# Shaping a helical minibinder against a WbuC cupin protein

The target is a cupin fold metalloprotein WbuC N-terminal domain-containing protein from Pontiella, possibly a single domain of it, with this sequence: MTEKTDYPMALPPPDGPLTAIGEELLAGGKAASRKSPRGRIIQPLHKQGGDLLQRMLNTLQPGSYIRPHRHAPGRGESIVVLSGTLLYLTFTEEGAVDVVLRLKAGAPEFGVDTEGGIWHCFMALEPDTVLFEVKPGPYDAKADKEFAPWAPEEYSPESAAYLGELLDYAAKHHTCISMKWPDEP

The starting design is a 67-residue minibinder: GISEEEEREEFKEELVSALAQAIIFAYEELMELAESEEDPEKRKEILEEAKETIENGLKKMEKILKD

Modelled complex:
Amino acid sequence: MTEKTDYPMALPPPDGPLTAIGEELLAGGKAASRKSPRGRIIQPLHKQGGDLLQRMLNTLQPGSYIRPHRHAPGRGESIVVLSGTLLYLTFTEEGAVDVVLRLKAGAPEFGVDTEGGIWHCFMALEPDTVLFEVKPGPYDAKADKEFAPWAPEEYSPESAAYLGELLDYAAKHHTCISMKWPDEP
Amino acid sequence: GISEEEEREEFKEELVSALAQAIIFAYEELMELAESEEDPEKRKEILEEAKETIENGLKKMEKILKD
């Protein structure tokens, strides 16, 4: 049994059948993400794990490390940055960084959509970064993500060094989706 | 909009800030581990790892800012 803090992984979904997504709702996630030992927290907008459409707010602080992962084929995902700035990375099968996106609320690029099967991770570049995420349900914690074997575990000493390597790469190789297709010689 | 040079500098600052926070998380974890370690030789090793985390992080920040 671990001795880790039992700070919640998620906030409860908002009550009621209709929720305005605005600054008042976002403030709760921002505050909770600052207190979280993981530096992030989700808030489902779907009321139960059995829902066929998962959508959630995901609030992140800089330095929060999400291990590179992928979703099963057919399980696409969309992310829109509602507040702040996100670095979004994809990886080759061998673990080399492939696509580097800077996604910023109110900027020309502020979201990303991806098919299942693509290795990816993302991290906040600005305090109180809030994402709106949509992905298929139902939720299954065991099948939600396949973690990349070439990347360190979350919250380990190795993760800070690895995060630094990713950020160093991003500083040199900022790219966008509209660049040349990778199949060019 | 801002110029390409301004955008590039803003991006570097964002990356350095994110890296700084990651280093702080790692350092704090190592200091908590050292505080709970009863073996003085193991505690010394953990403290040295904490020092190295800071040193390597600072070098990485300098590298990003230089680009």

All structures and effects on binding described here are plausible estimates from a computational model, and none has been measured.

The binder meets the target with two helices. On helix 1, binder F11, L15 and L19 cover a hydrophobic patch formed by target L87, L125, L167, A170 and A171, while binder E7, E10 and E14 form salt bridges with target R102. Further along, binder A18 lies against target L125, binder A22 against target L163, and binder Q21 and F25 against the target loop around P62 and G63. On helix 2, binder K60, K63 and I64 follow the target helix that carries G164, D168 and A171.

Each design below adds mutations to the running best, which is initially the starting design.

## The edges of the site

The first design makes E49->R in helix 2, and predicted binding is unchanged. The glutamate only grazes target P157, whereas the longer arginine lies against its ring. That added contact brings no evident gain, so the starting design remains the running best.

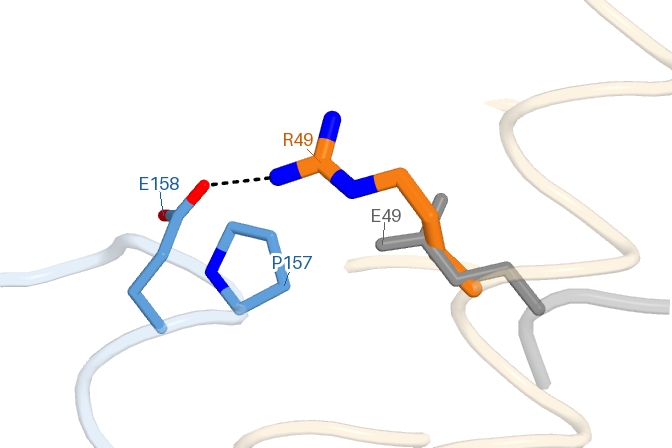
E49->R near target P157 and E158, with the old side chain in gray, the new one in orange and target residues in blue. Only one of the repeated predictions is pictured each time, with dashes for its possible hydrogen bonds; the description keeps to bonds found in a majority of the models.

D67->S, at the binder's C-terminus, has a positive predicted effect. Both side chains make only light contact with target A171 and K172, while elsewhere binder A22 gains contact with target G63. The local contacts do not explain the gain, though removing a negative charge near target D168 may help. This design becomes the running best.

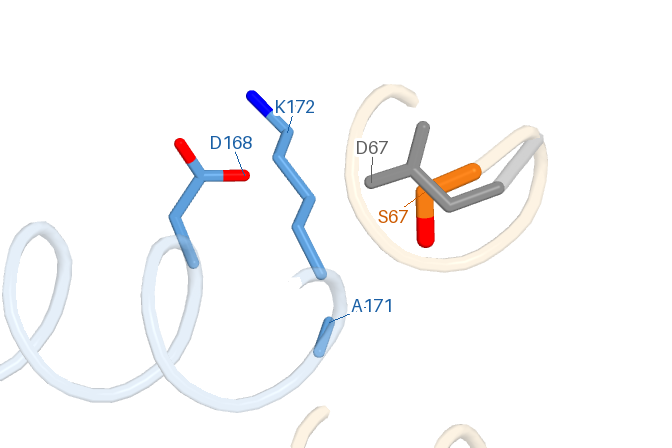
D67->S beside target D168, A171 and K172.

With E29->I in helix 1, the design scores level with the running best. The glutamate's salt bridge to target K4 gives way to isoleucine packing against target Y155 and P157. The two interactions may be of similar worth here, and the mutation is not kept.

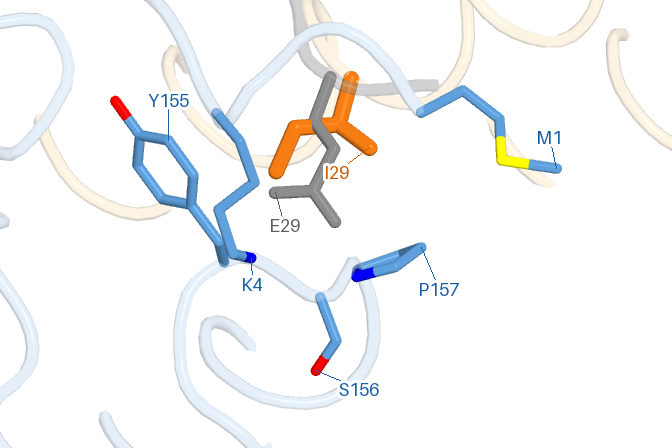
E29->I among target M1, K4, Y155, S156 and P157.

## The hydrophobic patch and the target helix

L15->I/S67->L is predicted to be harmless, but no better than the running best. Isoleucine reaches the same target residues as leucine, namely L125, L167, A170 and A171, suggesting that the patch accepts either aliphatic shape. The new terminal leucine finds no lasting partner. Binder F25 gains target G39, while binder A22 loses target G63 and L163, and binder K63 no longer rests against target D168. Neither mutation is carried forward.

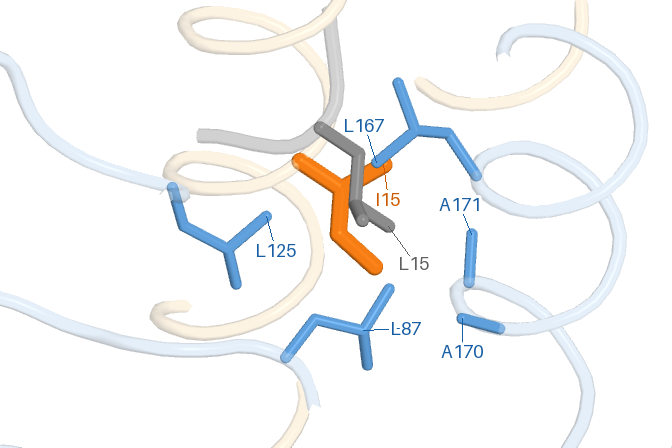
L15->I facing target L87, L125, L167, A170 and A171.

Predicted affinity is lower for E29->T/K63->P. Neither new residue holds a contact with the target, so the salt bridges to target K4 and D168 disappear. Binder A22 and I64 also lose packing, although binder Q21 and F25 pick up target P127 and G39, respectively. Proline lacks the backbone amide hydrogen that a helix uses and may disturb the end of helix 2, but the paired mutations leave the cause open. The running best stands.

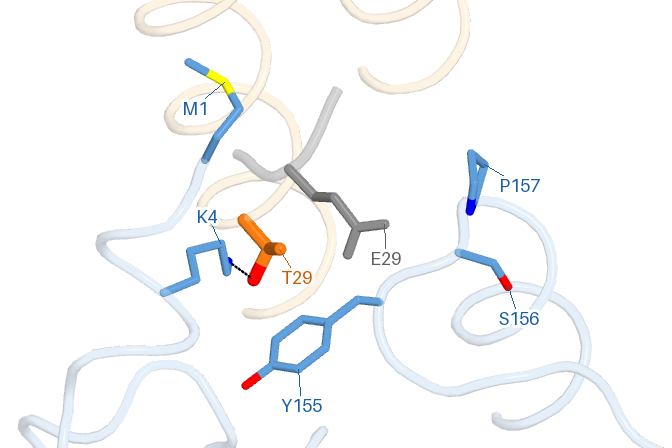
E29->T with target M1, K4, Y155, S156 and P157.

L15->F/K63->R scores far below the running best. The model can no longer place the binder reliably, so there are no new contacts to interpret. Binder L15 normally sits among target L125, L167, A170 and A171, where a rigid aromatic ring may not fit. Arginine retains the charge that pairs binder K63 with target D168, making phenylalanine the likelier cause, although this design does not isolate it.

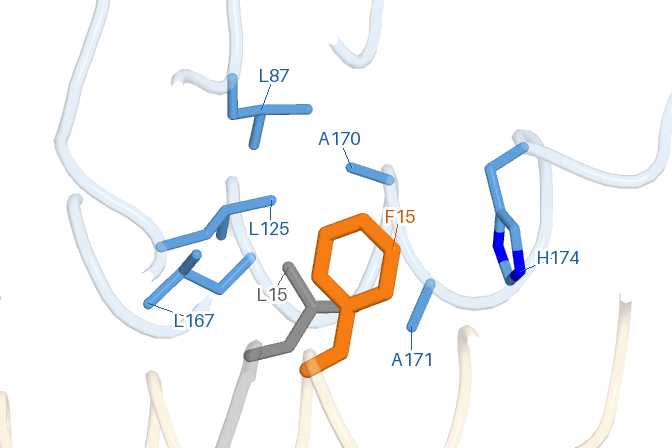
L15->F with target L87, L125, L167, A170, A171 and H174.

## Around the target's P62 loop

A18->R, midway along helix 1, has a strongly negative predicted effect. The alanine lightly touches target P62, G63, A124, L125 and L167, and with arginine no dependable binding arrangement emerges. The helix probably passes so close to the target here that a long, charged side chain has nowhere to go. Light contact need not mean spare room.

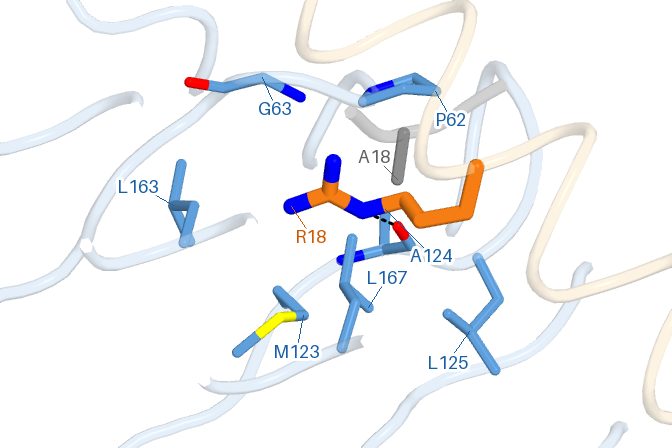
A18->R amid target P62, G63, A124, L125, L163 and L167.

Q21->R/F25->V reduces predicted binding. Arginine keeps the glutamine's contact with target P62 but loses G63, and valine falls short of target G63 and S64, where the phenylalanine ring rests. Binder A22 also loses target G63, and binder I64 loses target L167. Thinner coverage of the loop is a plausible cause, though the loss cannot be assigned to either mutation alone. Both are dropped.

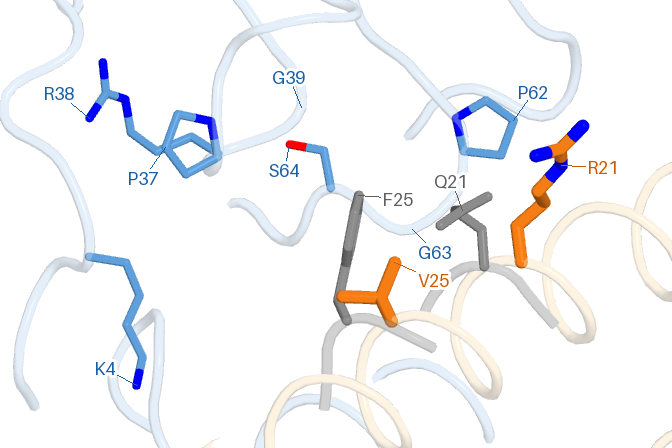
Q21->R/F25->V near target P37, G39, P62, G63 and S64.

## Along helix 1 and across to helix 2

R8->L/L33->R, toward opposite ends of helix 1, is predicted to be helpful. Binder position 8 trades a glancing contact with target H174 for one with A171. At position 33, leucine has no stable target partner, while arginine just reaches target P157. Leucine may suit the rim of the hydrophobic patch and arginine a more exposed spot, but such faint contacts do not establish a reason. Both mutations enter the running best.

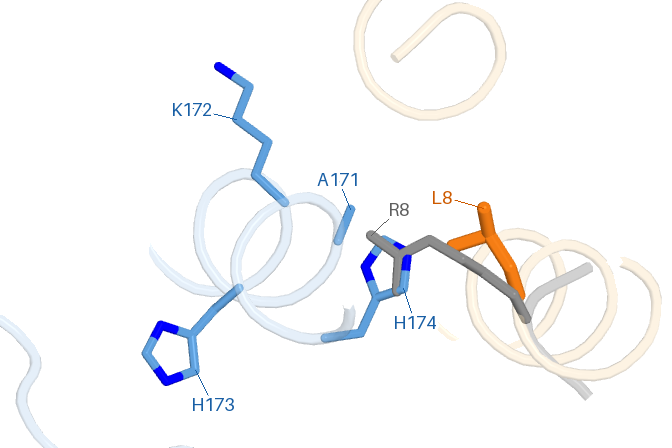
R8->L beside target A171, K172, H173 and H174.

For A18->K/L19->Y, predicted affinity is far lower. In the running best, binder A18 sits close to target P62, G63 and L125, and binder L19 lies against target G164 and L167. The mutant has no trustworthy placement. Both mutations add bulk to a close-fitting face, and the lysine recalls the earlier arginine at position 18, although tyrosine may contribute too.

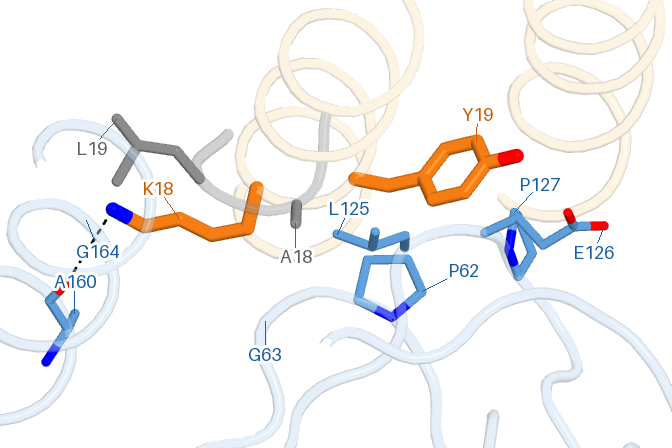
A18->K/L19->Y with target P62, G63, L125, A160 and G164.

E32->S leaves predicted binding unchanged. This helix 1 glutamate lies near target E3, and serine removes the like-charge pairing without making a contact of its own. Any repulsion at this edge is presumably weak, perhaps screened by water. The running best keeps E32.

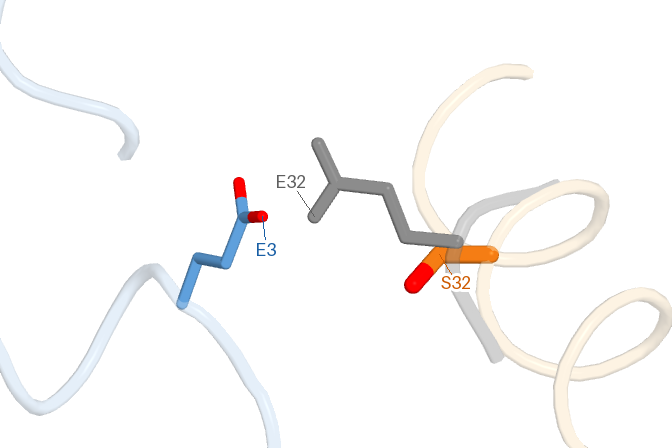
E32->S near target E3.

The predicted effect of E49->V is neutral. In the current running best, the glutamate rests against target P157, which the shorter valine only brushes. Binder R33 meanwhile gains a hydrogen bond to the backbone of target Y155. These shifts may offset each other or simply matter little, and E49 stays.

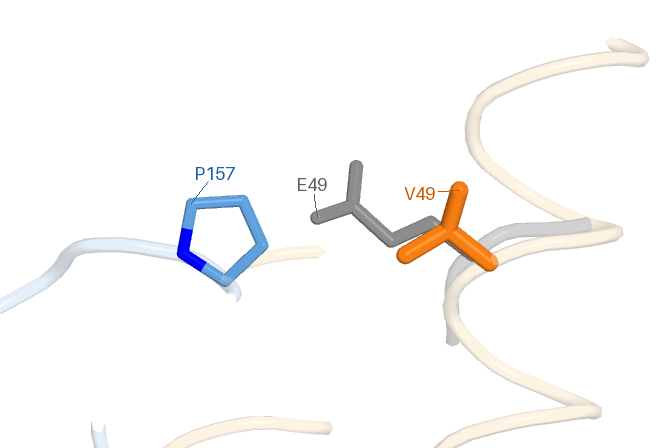
E49->V next to target P157.

F11->A/L15->K is predicted to be very harmful. Binder F11 normally spans target L87, R102, L125, A170 and H174, with binder L15 covering the adjoining hydrophobic surface. After mutation, the model finds no convincing complex. Alanine removes a broad ring and lysine brings a charge into nonpolar surroundings, so either could undermine the center of the interface.

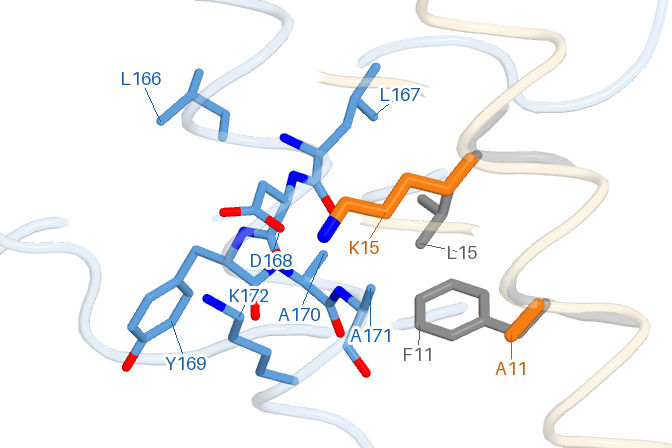
F11->A/L15->K, laid onto the earlier design's pose, beside target residues L166 through K172.

The design with L8->F/E49->D scores below the running best. Phenylalanine settles against target A171 and H174, where leucine only skims A171, while aspartate loses the glutamate's contact with target P157. Aspartate is also a poorer helix former, which might explain a cost not seen with arginine or valine, but valine is no strong helix former either, and the ring at position 8 could be responsible. Neither mutation is kept.

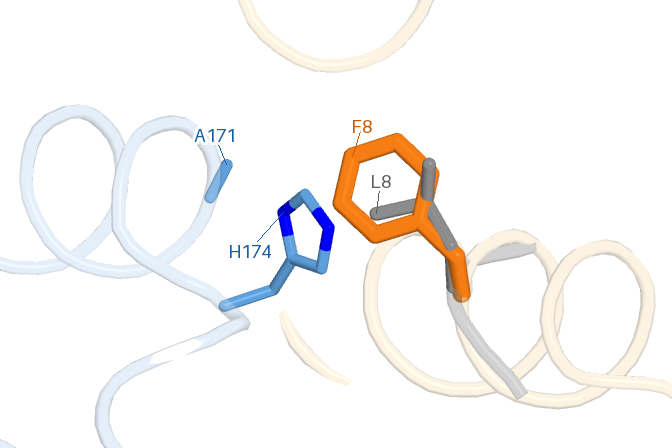
L8->F beside target A171 and H174.

S17->G improves predicted binding. Neither residue at this helix 1 position makes a persistent target contact, and the gain in contact is distant, between binder R33 and target M1. The contacts offer no clear explanation, and glycine usually destabilizes a helix. G17 joins the running best.

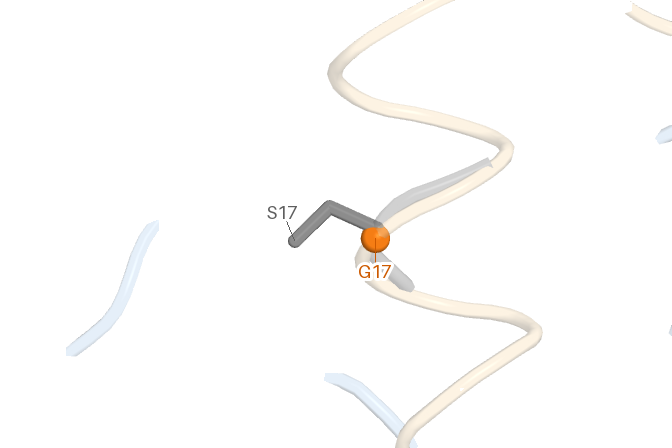
S17->G on the binder, with no target residue close enough to be drawn.

## From the flanking loops to the central patch

Predicted affinity is higher with E29->I/K63->T. The glutamate only grazes target M1 and Y155, whereas isoleucine lies along target Y155, S156 and P157. Binder A26 and R33 also close onto target P157, with R33 leaving target M1, and binder E49 approaches the like charge of target E158. In helix 2, threonine gives up the lysine's salt bridge to target D168 but removes a positive charge near target K172, touching both only lightly.

E29->I alone is neutral in the earlier design, where it costs a salt bridge to target K4 that is already absent here. The gain could therefore reflect the changed background, the threonine or the combination. The pair is carried into the running best.

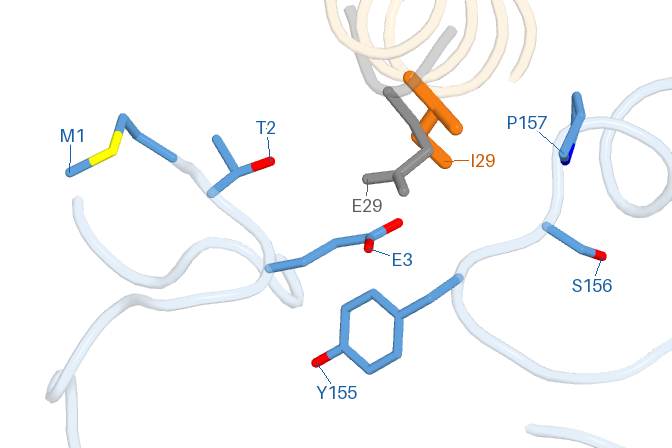
E29->I with target M1, T2, E3, Y155, S156 and P157.

E7->A/F25->Q scores about the same as the running best. Alanine gives up the glutamate's faint contacts with target R102, C176, I177 and M179. Glutamine replaces the ring's packing against target G63 with light contacts to target P37, P62, G63 and S64, and binder S67 loses its packing against target K172. Neither E7 nor an aromatic ring at position 25 appears essential, but the mutations are not adopted.

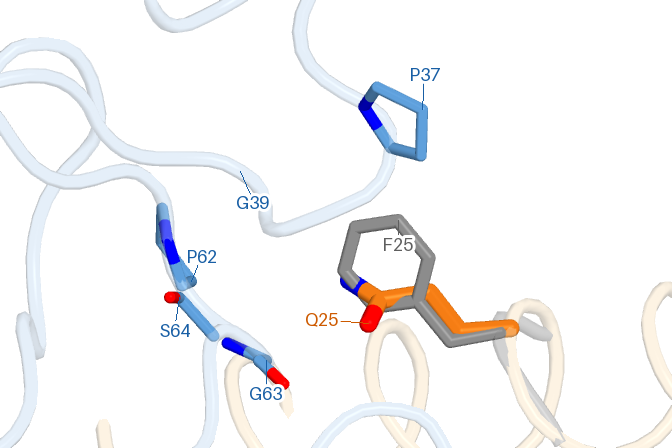
F25->Q near target P37, G39, P62, G63 and S64.

L15->Y sharply reduces predicted binding. Tyrosine keeps the leucine's contacts with target L125, L167, A170 and A171 and adds L87. However, binder F11 loses target L87 and L125, and binder E10 loses its salt bridge to target R102. The larger ring seems to win space at its neighbors' expense, which would also fit the earlier phenylalanine design. Leucine stays.

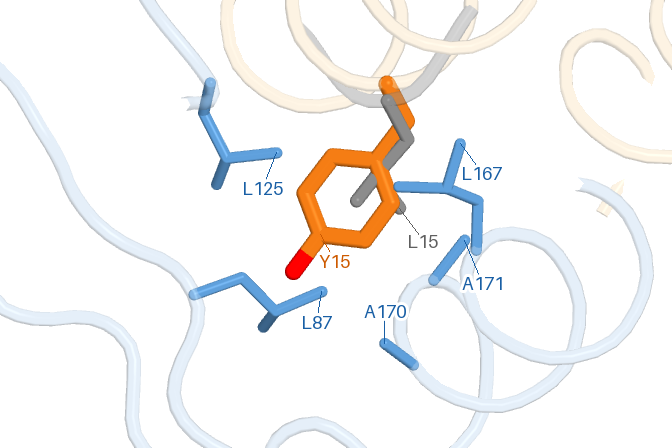
L15->Y facing target L87, L125, L167, A170 and A171.

## The interface as a whole

The best design overall carries R8->L/S17->G/E29->I/L33->R/K63->T/D67->S. It scores far above the starting design, and its interface is predicted with confidence.

Its sequence is: GISEEEELEEFKEELVGALAQAIIFAYEILMERAESEEDPEKRKEILEEAKETIENGLKKMETILKS

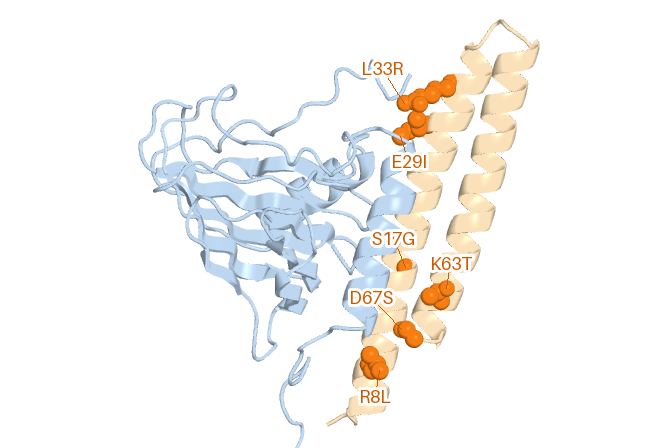
The whole final complex, with the target in pale blue, the binder in pale orange and side chains that differ from the start as orange spheres.

The predictions favor a closely fitted hydrophobic center, with binder F11, an aliphatic leucine or isoleucine at 15, a small alanine at 18 and L19 covering the target surface around L125, L167 and A170. Complementary charges flank it: binder E10 and E14 pair with target R102, and binder K60 with target E165 and D168. Binder Q21 and F25 cover the target's P62 loop, where glutamine also appears acceptable at position 25.

The predicted gains come from outside that center. They favor binder I29 against target Y155 to P157 together with T63, L8 together with R33, glycine at 17, and serine in place of the terminal aspartate. Binder positions 7 and 32 accept smaller neutral residues, and position 49 accepts arginine or valine.

Above all, the predictions argue against aromatic rings at binder position 15 and long, charged side chains at 18. With less certainty, since these appear only in pairs, they also disfavor shrinking F11, placing a charge at 15, enlarging L19, stripping contacts from the target's P62 loop and putting proline into helix 2.